Substitutions in an antibody against a diatom selenoprotein

The starting design is an antibody Fv modelled against Selenoprotein W from Nitzschia inconspicua, possibly just one domain of it.

Target sequence: MTKLKVQVQYCGYGKYYRGLKKWLEEQPDLADQIEIEGVEDRGVTGNFEIRIGPDRKLIHSKRTRGQGRAESTQERAVIAELIQDYIDENQ

Starting design: VH: EVQLVESGGGLVQPDGSLRLSCAVSGYSITRGYTWNWIRQTPGKGLEWVASVSYRGRIFYNPSVKGRITISRDGSKNTFYLQMNSLRAEDTAVYYCAKVLSPDSGFALDVWGQGTLVTVSS VL: DIQLTQSPSSLSASVGDRVTITCRASKSDSDYLSNYLNWYQQKPGRAPKLLIYAASSLQSGVPSRFSGSGSGTDFTLTISSLQPEDFATYYCQQTNSDPWTFGQGTKVEIK

H: and L: mark the heavy and light chains, each numbered sequentially, and unprefixed residues belong to the target. The heavy chain lies along the helix from Thr73 to Asp88, with CDR-H2 facing Glu81, Asp85 and Asp88. The light chain covers the helix's beginning and the preceding loop, from Lys62 to Ser72. Every structure here, and every gain, loss or tie, is computed rather than measured.

1. In CDR-H2, H:Arg57 forms salt bridges with Asp29 and Glu81, hydrogen-bonds to Gln84 and lies against Ala77. In CDR-L3, L:Ser97 grazes Glu71 and Ser72. Is H:Arg57Asn/L:Ser97Leu predicted to retain less affinity than the starting design? Yes, far less. The leucine rests on Glu71, but the asparagine only hydrogen-bonds to Glu81, and H:Asp103 loses its bond to Gln67. Removing a positive charge from an acidic patch probably contributes.

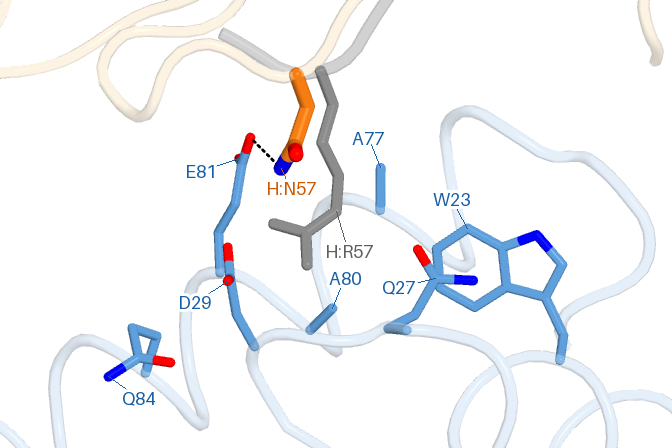
H:Arg57Asn near Asp29, Glu81 and Gln84, with the old side chain gray, the new one orange and target residues blue. Throughout, dashed lines are the polar contacts of just the one model drawn; the text goes by what most predictions agree on, which may be fewer bonds.

2. H:Arg55, also in CDR-H2, pairs with Asp85 and Asp88, while H:Arg57 bridges Asp29 and Glu81. What verdict would you give H:Arg55Val/H:Arg57Asn? Strongly unfavourable; predicted binding falls steeply. No reliable bound structure emerges, plausibly because neither short, neutral replacement can form salt bridges.

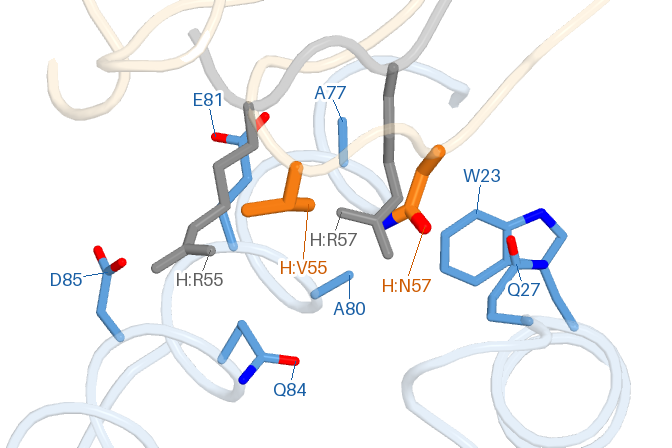
H:Arg55Val and H:Arg57Asn near Glu81, Gln84 and Asp85.

3. H:Phe106 in CDR-H3 sits against Gln74, Glu75 and Val78, and H:Arg57 holds its acidic partners. Is H:Arg57Gly/H:Phe106Tyr expected to bind more tightly? No, much less tightly, and its position on the target is uncertain. Glycine removes the charged side chain and tyrosine adds a hydroxyl to a packed ring; either could hurt.

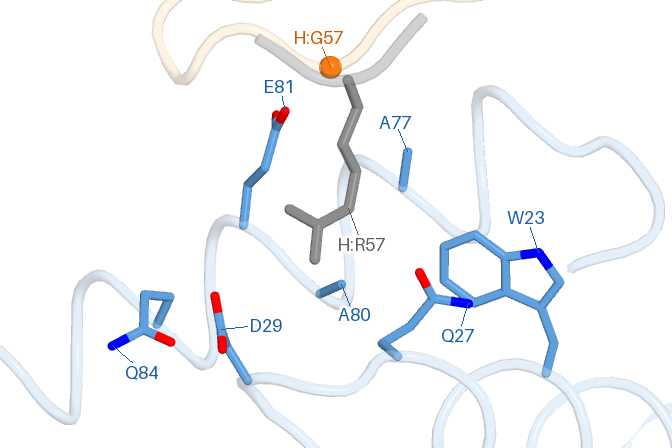
H:Arg57Gly near Asp29, Glu81 and Gln84.

4. L:Asp31 in CDR-L1 has no steady partner, unlike H:Arg57 with its salt bridges. Would H:Arg57Asn/L:Asp31Glu bind better or worse? Worse, by prediction. The glutamate finds no lasting contact, and the asparagine again only hydrogen-bonds to Glu81, which makes the lost salt bridges the likelier cause.

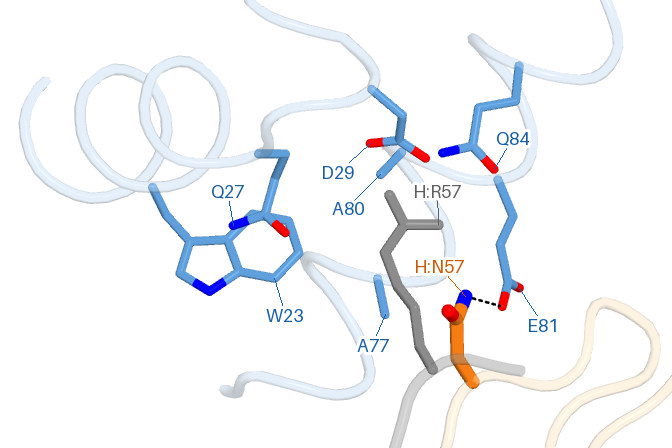
H:Arg57Asn beside Asp29, Ala77 and Glu81.

5. H:Arg55 engages Asp85 and Asp88, and L:Asn35 in CDR-L1 hydrogen-bonds to the Gly66 backbone. What is the likely effect of H:Arg55Leu/L:Asn35Tyr? A large predicted loss, with no dependable placement on the target. Leucine cannot pair with acids, and tyrosine may be too bulky beside Gly66.

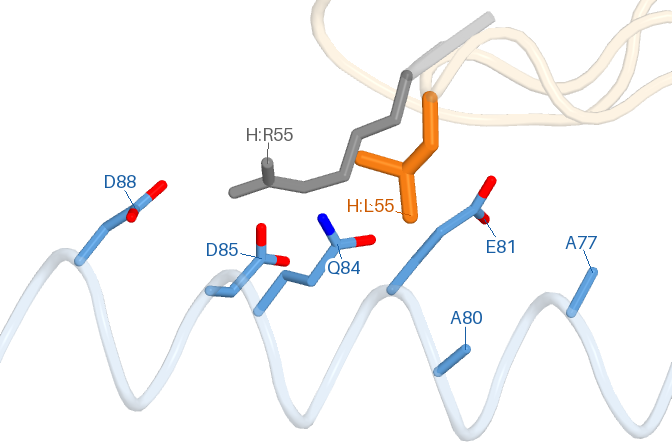
H:Arg55Leu near Glu81, Asp85 and Asp88, with the variant laid onto the earlier design's pose.

6. L:Asp31 makes no steady contact. Does L:Asp31Glu alone retain less predicted affinity? No, about the same, so the starting design remains the working design. The longer acid reaches Lys62, and L:Tyr32 meets Tyr13, but an exposed salt bridge may barely repay the water it displaces. This points to H:Arg57Asn as the cause of the loss in variant 4.

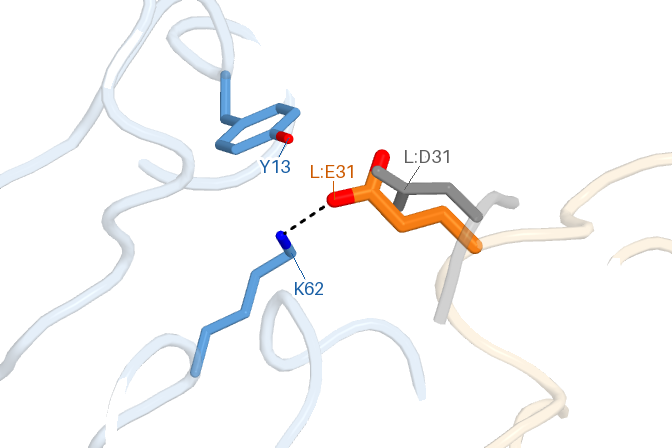
L:Asp31Glu near Tyr13 and Lys62.

7. L:Tyr36 in CDR-L1 hydrogen-bonds to Glu75 and the Gly68 backbone. In CDR-L3, L:Asp98 bonds to Thr73 and L:Trp100 leans on Gln74. How would you judge L:Tyr36Leu/L:Asp98Leu/L:Trp100Gln? Very unfavourable; predicted binding drops sharply and the pose is unresolved. Aromatic surface and hydrogen-bonding groups disappear together around the helix's beginning, so no single substitution can be blamed.

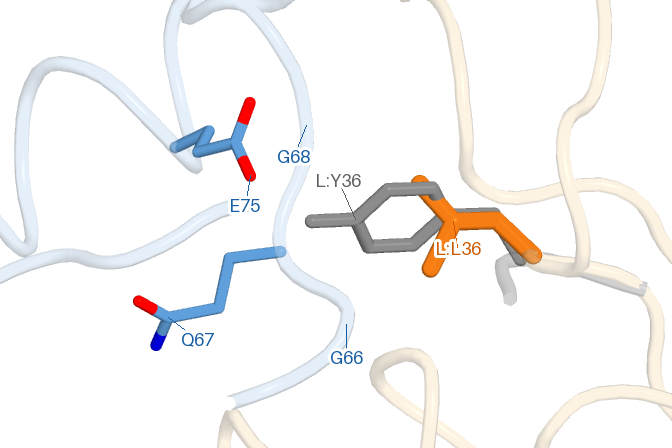
L:Tyr36Leu near Gln67, Gly68 and Glu75, with the variant laid onto the earlier design's pose.

8. H:Ser51 in CDR-H2 brushes Gln74, and H:Arg55 pairs with Asp85 and Asp88. Is H:Ser51Leu/H:Arg55Pro modelled to bind more tightly? No, far less tightly, with no trustworthy complex. Proline removes the charge and may distort the loop, while leucine could crowd its neighbours.

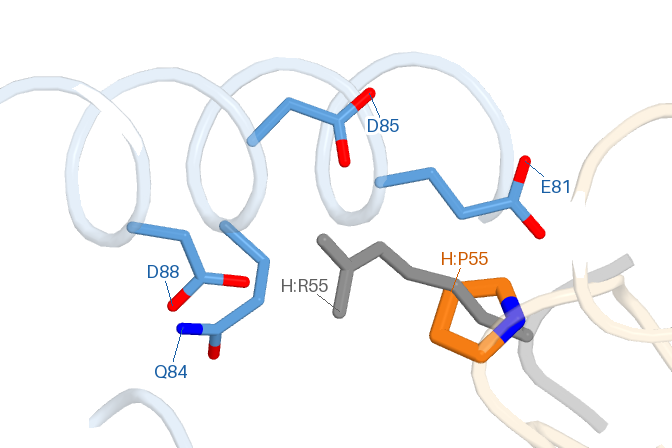
H:Arg55Pro near Glu81, Asp85 and Asp88.

9. H:Thr34 in CDR-H1 has no steady contact, while L:Asp98 touches Ser72 and bonds to Thr73. Would H:Thr34Trp/L:Asp98Glu bind better or worse? Better, in the prediction, and it becomes the working design. The tryptophan settles on Gln74, Ala77 and Val78 and hydrogen-bonds to Glu81, while the glutamate only skims Gln74. L:Trp100 gains a bond to Gln74, and L:Tyr36 loses Gly68. Covering the helix's small nonpolar patch is a plausible source of the gain, though neither substitution is tested alone.

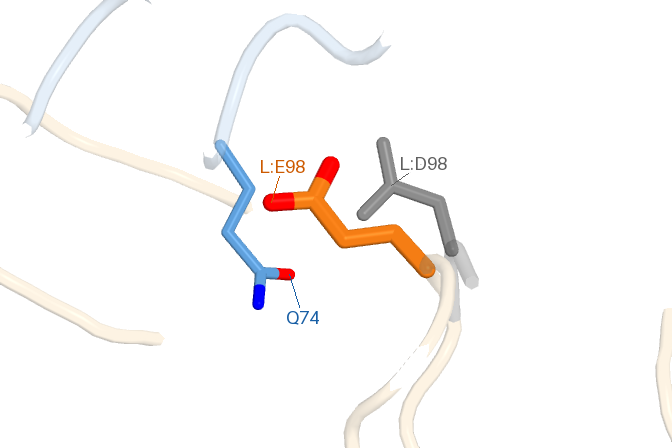
L:Asp98Glu near Gln74, with the old binder laid onto the new pose.

10. H:Ser53 in CDR-H2 hydrogen-bonds to Glu81, H:Arg55 pairs with Asp85 and Asp88, and L:Tyr32 in CDR-L1 lies on Lys62, Gln67 and Gly68. What would you expect from H:Ser53Pro/H:Arg55Tyr/L:Tyr32Val? A large predicted loss. The model cannot place this variant reliably, perhaps because it gives up a hydroxyl and a charge at the helix and a ring at the loop.

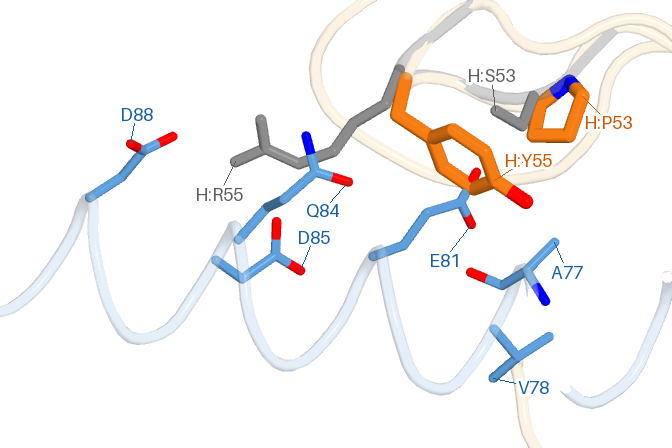
H:Ser53Pro and H:Arg55Tyr near Glu81, Asp85 and Asp88, with the variant laid onto the earlier design's pose.

11. H:Arg55 holds Asp85 and Asp88, and H:Phe59 in CDR-H2 covers Thr73 and Ala77. Does H:Arg55Asn/H:Phe59Leu retain less predicted affinity than the working design? Yes, much less. The asparagine hydrogen-bonds to Glu81 and Asp85, the leucine scarcely reaches Trp23 and Thr73, and H:Trp34 loses Gln74, Val78 and Glu81. Neutral hydrogen bonds seem a poor exchange for salt bridges, but weaker packing may matter too.

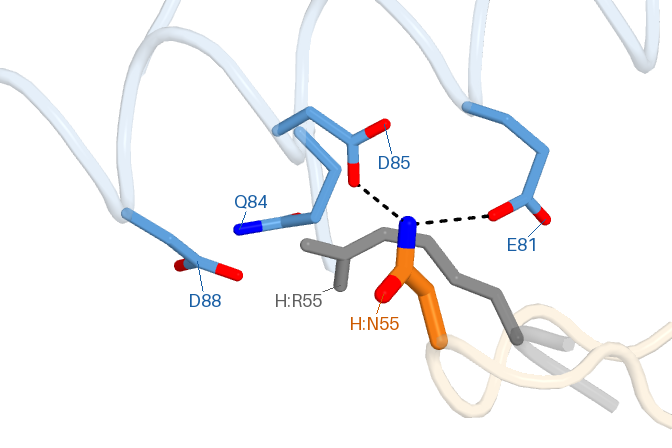
H:Arg55Asn near Glu81, Asp85 and Asp88.

12. L:Pro99 in CDR-L3 has no steady target contact. What verdict would you give L:Pro99Val? Favourable; predicted binding rises, and the substitution joins the working design. Valine has no steady contact either. Elsewhere, L:Glu98 bonds to the Thr73 backbone, L:Tyr36 regains Gly68 and L:Asp29 pairs with Arg69, while L:Thr95 and L:Trp100 lose bonds to Gln74. The effect appears indirect: releasing proline's backbone constraint may let the light-chain loops settle differently.

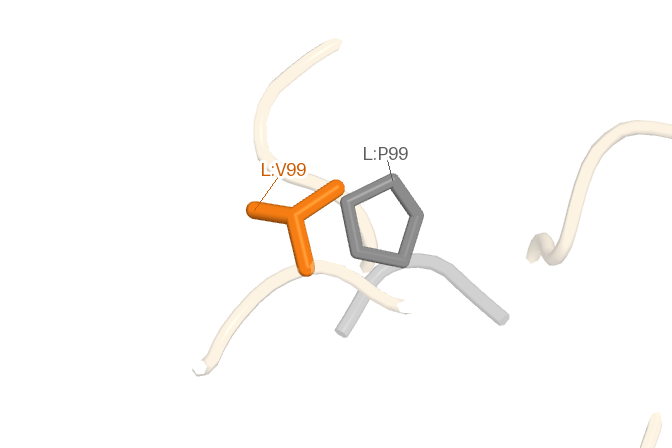
L:Pro99Val, with no target residue close enough to be drawn.

13. H:Asp103 in CDR-H3 hydrogen-bonds to Gln67. Is H:Asp103Asn predicted to bind more tightly? No, about as tightly, and it is not kept. The similarly sized asparagine preserves the bond, suggesting that the charge is dispensable.

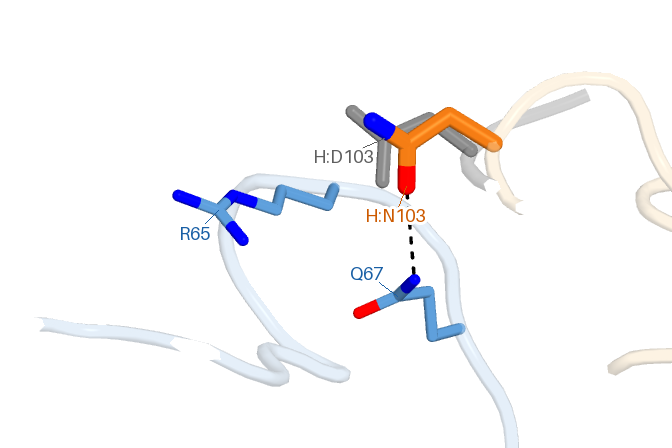
H:Asp103Asn near Arg65 and Gln67.

14. L:Asp31 still lacks a steady partner. Would L:Asp31Glu bind better or worse in this working design? Neither; predicted binding is about the same, so aspartate stays. Glutamate again pairs with Lys62, and again this bridge seems to add little.

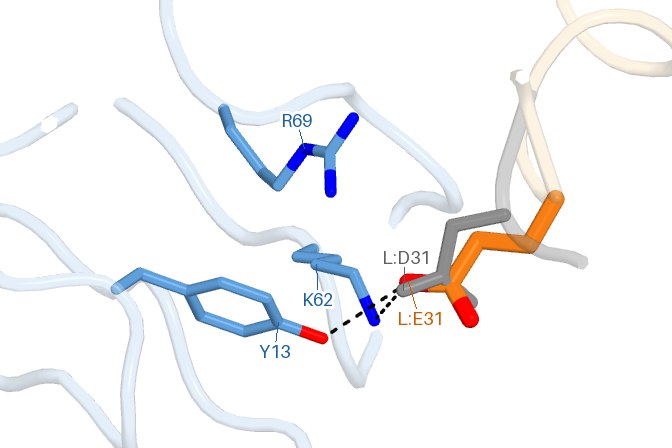
L:Asp31Glu near Tyr13, Lys62 and Arg69.

15. H:Tyr54 in CDR-H2 lies on Glu81 and hydrogen-bonds to Asp85, L:Asn35 bonds to the Gly66 backbone, and L:Glu98 contacts Ser72, Thr73 and Gln74. What is the likely effect of H:Tyr54Lys/L:Asn35Pro/L:Glu98Asp? A predicted gain, and all three are carried forward. Lysine forms a salt bridge with Asp85, proline trades the hydrogen bond for packing on Gly66 and Gln67, and aspartate keeps hold of Thr73 and Gln74. H:Arg57 pairs with Glu81 again, while H:Trp34 loses its bond there. Extra positive charge should suit this acidic helix, although the credit cannot be divided.

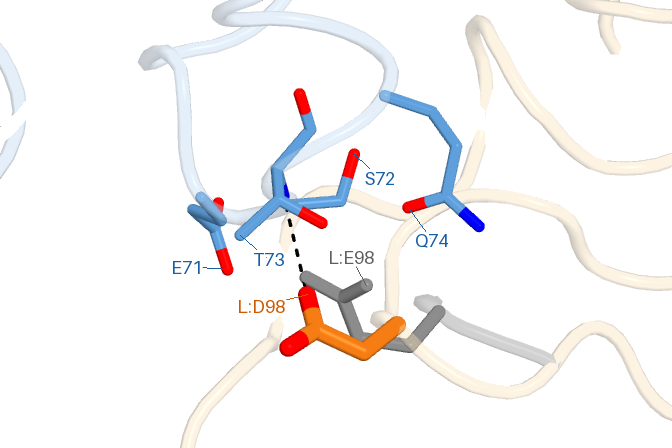
L:Glu98Asp near Ser72, Thr73 and Gln74.

16. L:Tyr32 rests on Lys62 and Arg69, and L:Asp98 hydrogen-bonds to Thr73 and Gln74. Is L:Tyr32Asp/L:Asp98Gln expected to retain less affinity? Yes, less. Glutamine keeps those bonds, but the new aspartate finds no steady partner, and L:Ser30 and L:Asn96 lose contacts with Glu71. A ring may suit the long stems of Lys62 and Arg69 better than a short acid does, though the lost charge at L:98 could also count.

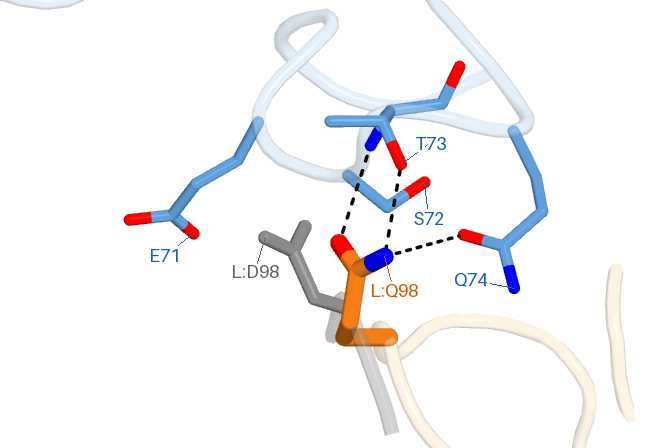
L:Asp98Gln near Glu71, Thr73 and Gln74.

Variant 15 is the best overall, with a confidently modelled interface and far better predicted binding than the start. It carries H:Thr34Trp/H:Tyr54Lys/L:Asn35Pro/L:Pro99Val, with L:98 back at its original aspartate.

Final design: VH: EVQLVESGGGLVQPDGSLRLSCAVSGYSITRGYWWNWIRQTPGKGLEWVASVSKRGRIFYNPSVKGRITISRDGSKNTFYLQMNSLRAEDTAVYYCAKVLSPDSGFALDVWGQGTLVTVSS VL: DIQLTQSPSSLSASVGDRVTITCRASKSDSDYLSPYLNWYQQKPGRAPKLLIYAASSLQSGVPSRFSGSGSGTDFTLTISSLQPEDFATYYCQQTNSDVWTFGQGTKVEIK

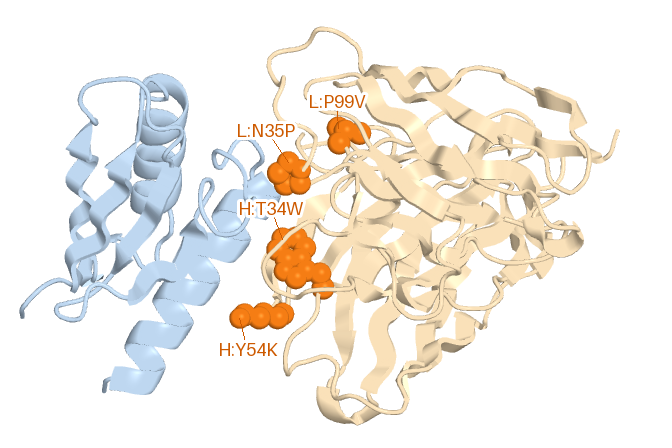
The final complex, with the target pale blue, the binder pale orange and side chains that differ from the start as orange spheres.

The predictions favor long, positive side chains facing Asp29, Glu81, Asp85 and Asp88: arginines at H:55 and H:57, probably helped by lysine at H:54, with H:Ser53 bonding to Glu81. They favor aromatic rings at H:34, H:59, H:106 and L:100 over the stretch from Thr73 to Val78. At the preceding loop and the helix's beginning, they favor tyrosines at L:32 and L:36 and an acid at L:98, with valine preferred to proline at L:99. Conservative substitutions at L:31 and H:103 make little difference. Above all, avoid neutral replacements for the two arginines, and be wary of shrinking the contacting rings: every variant doing either is predicted to lose affinity, always alongside other substitutions, except the one that exchanges H:Tyr54 for a positive charge.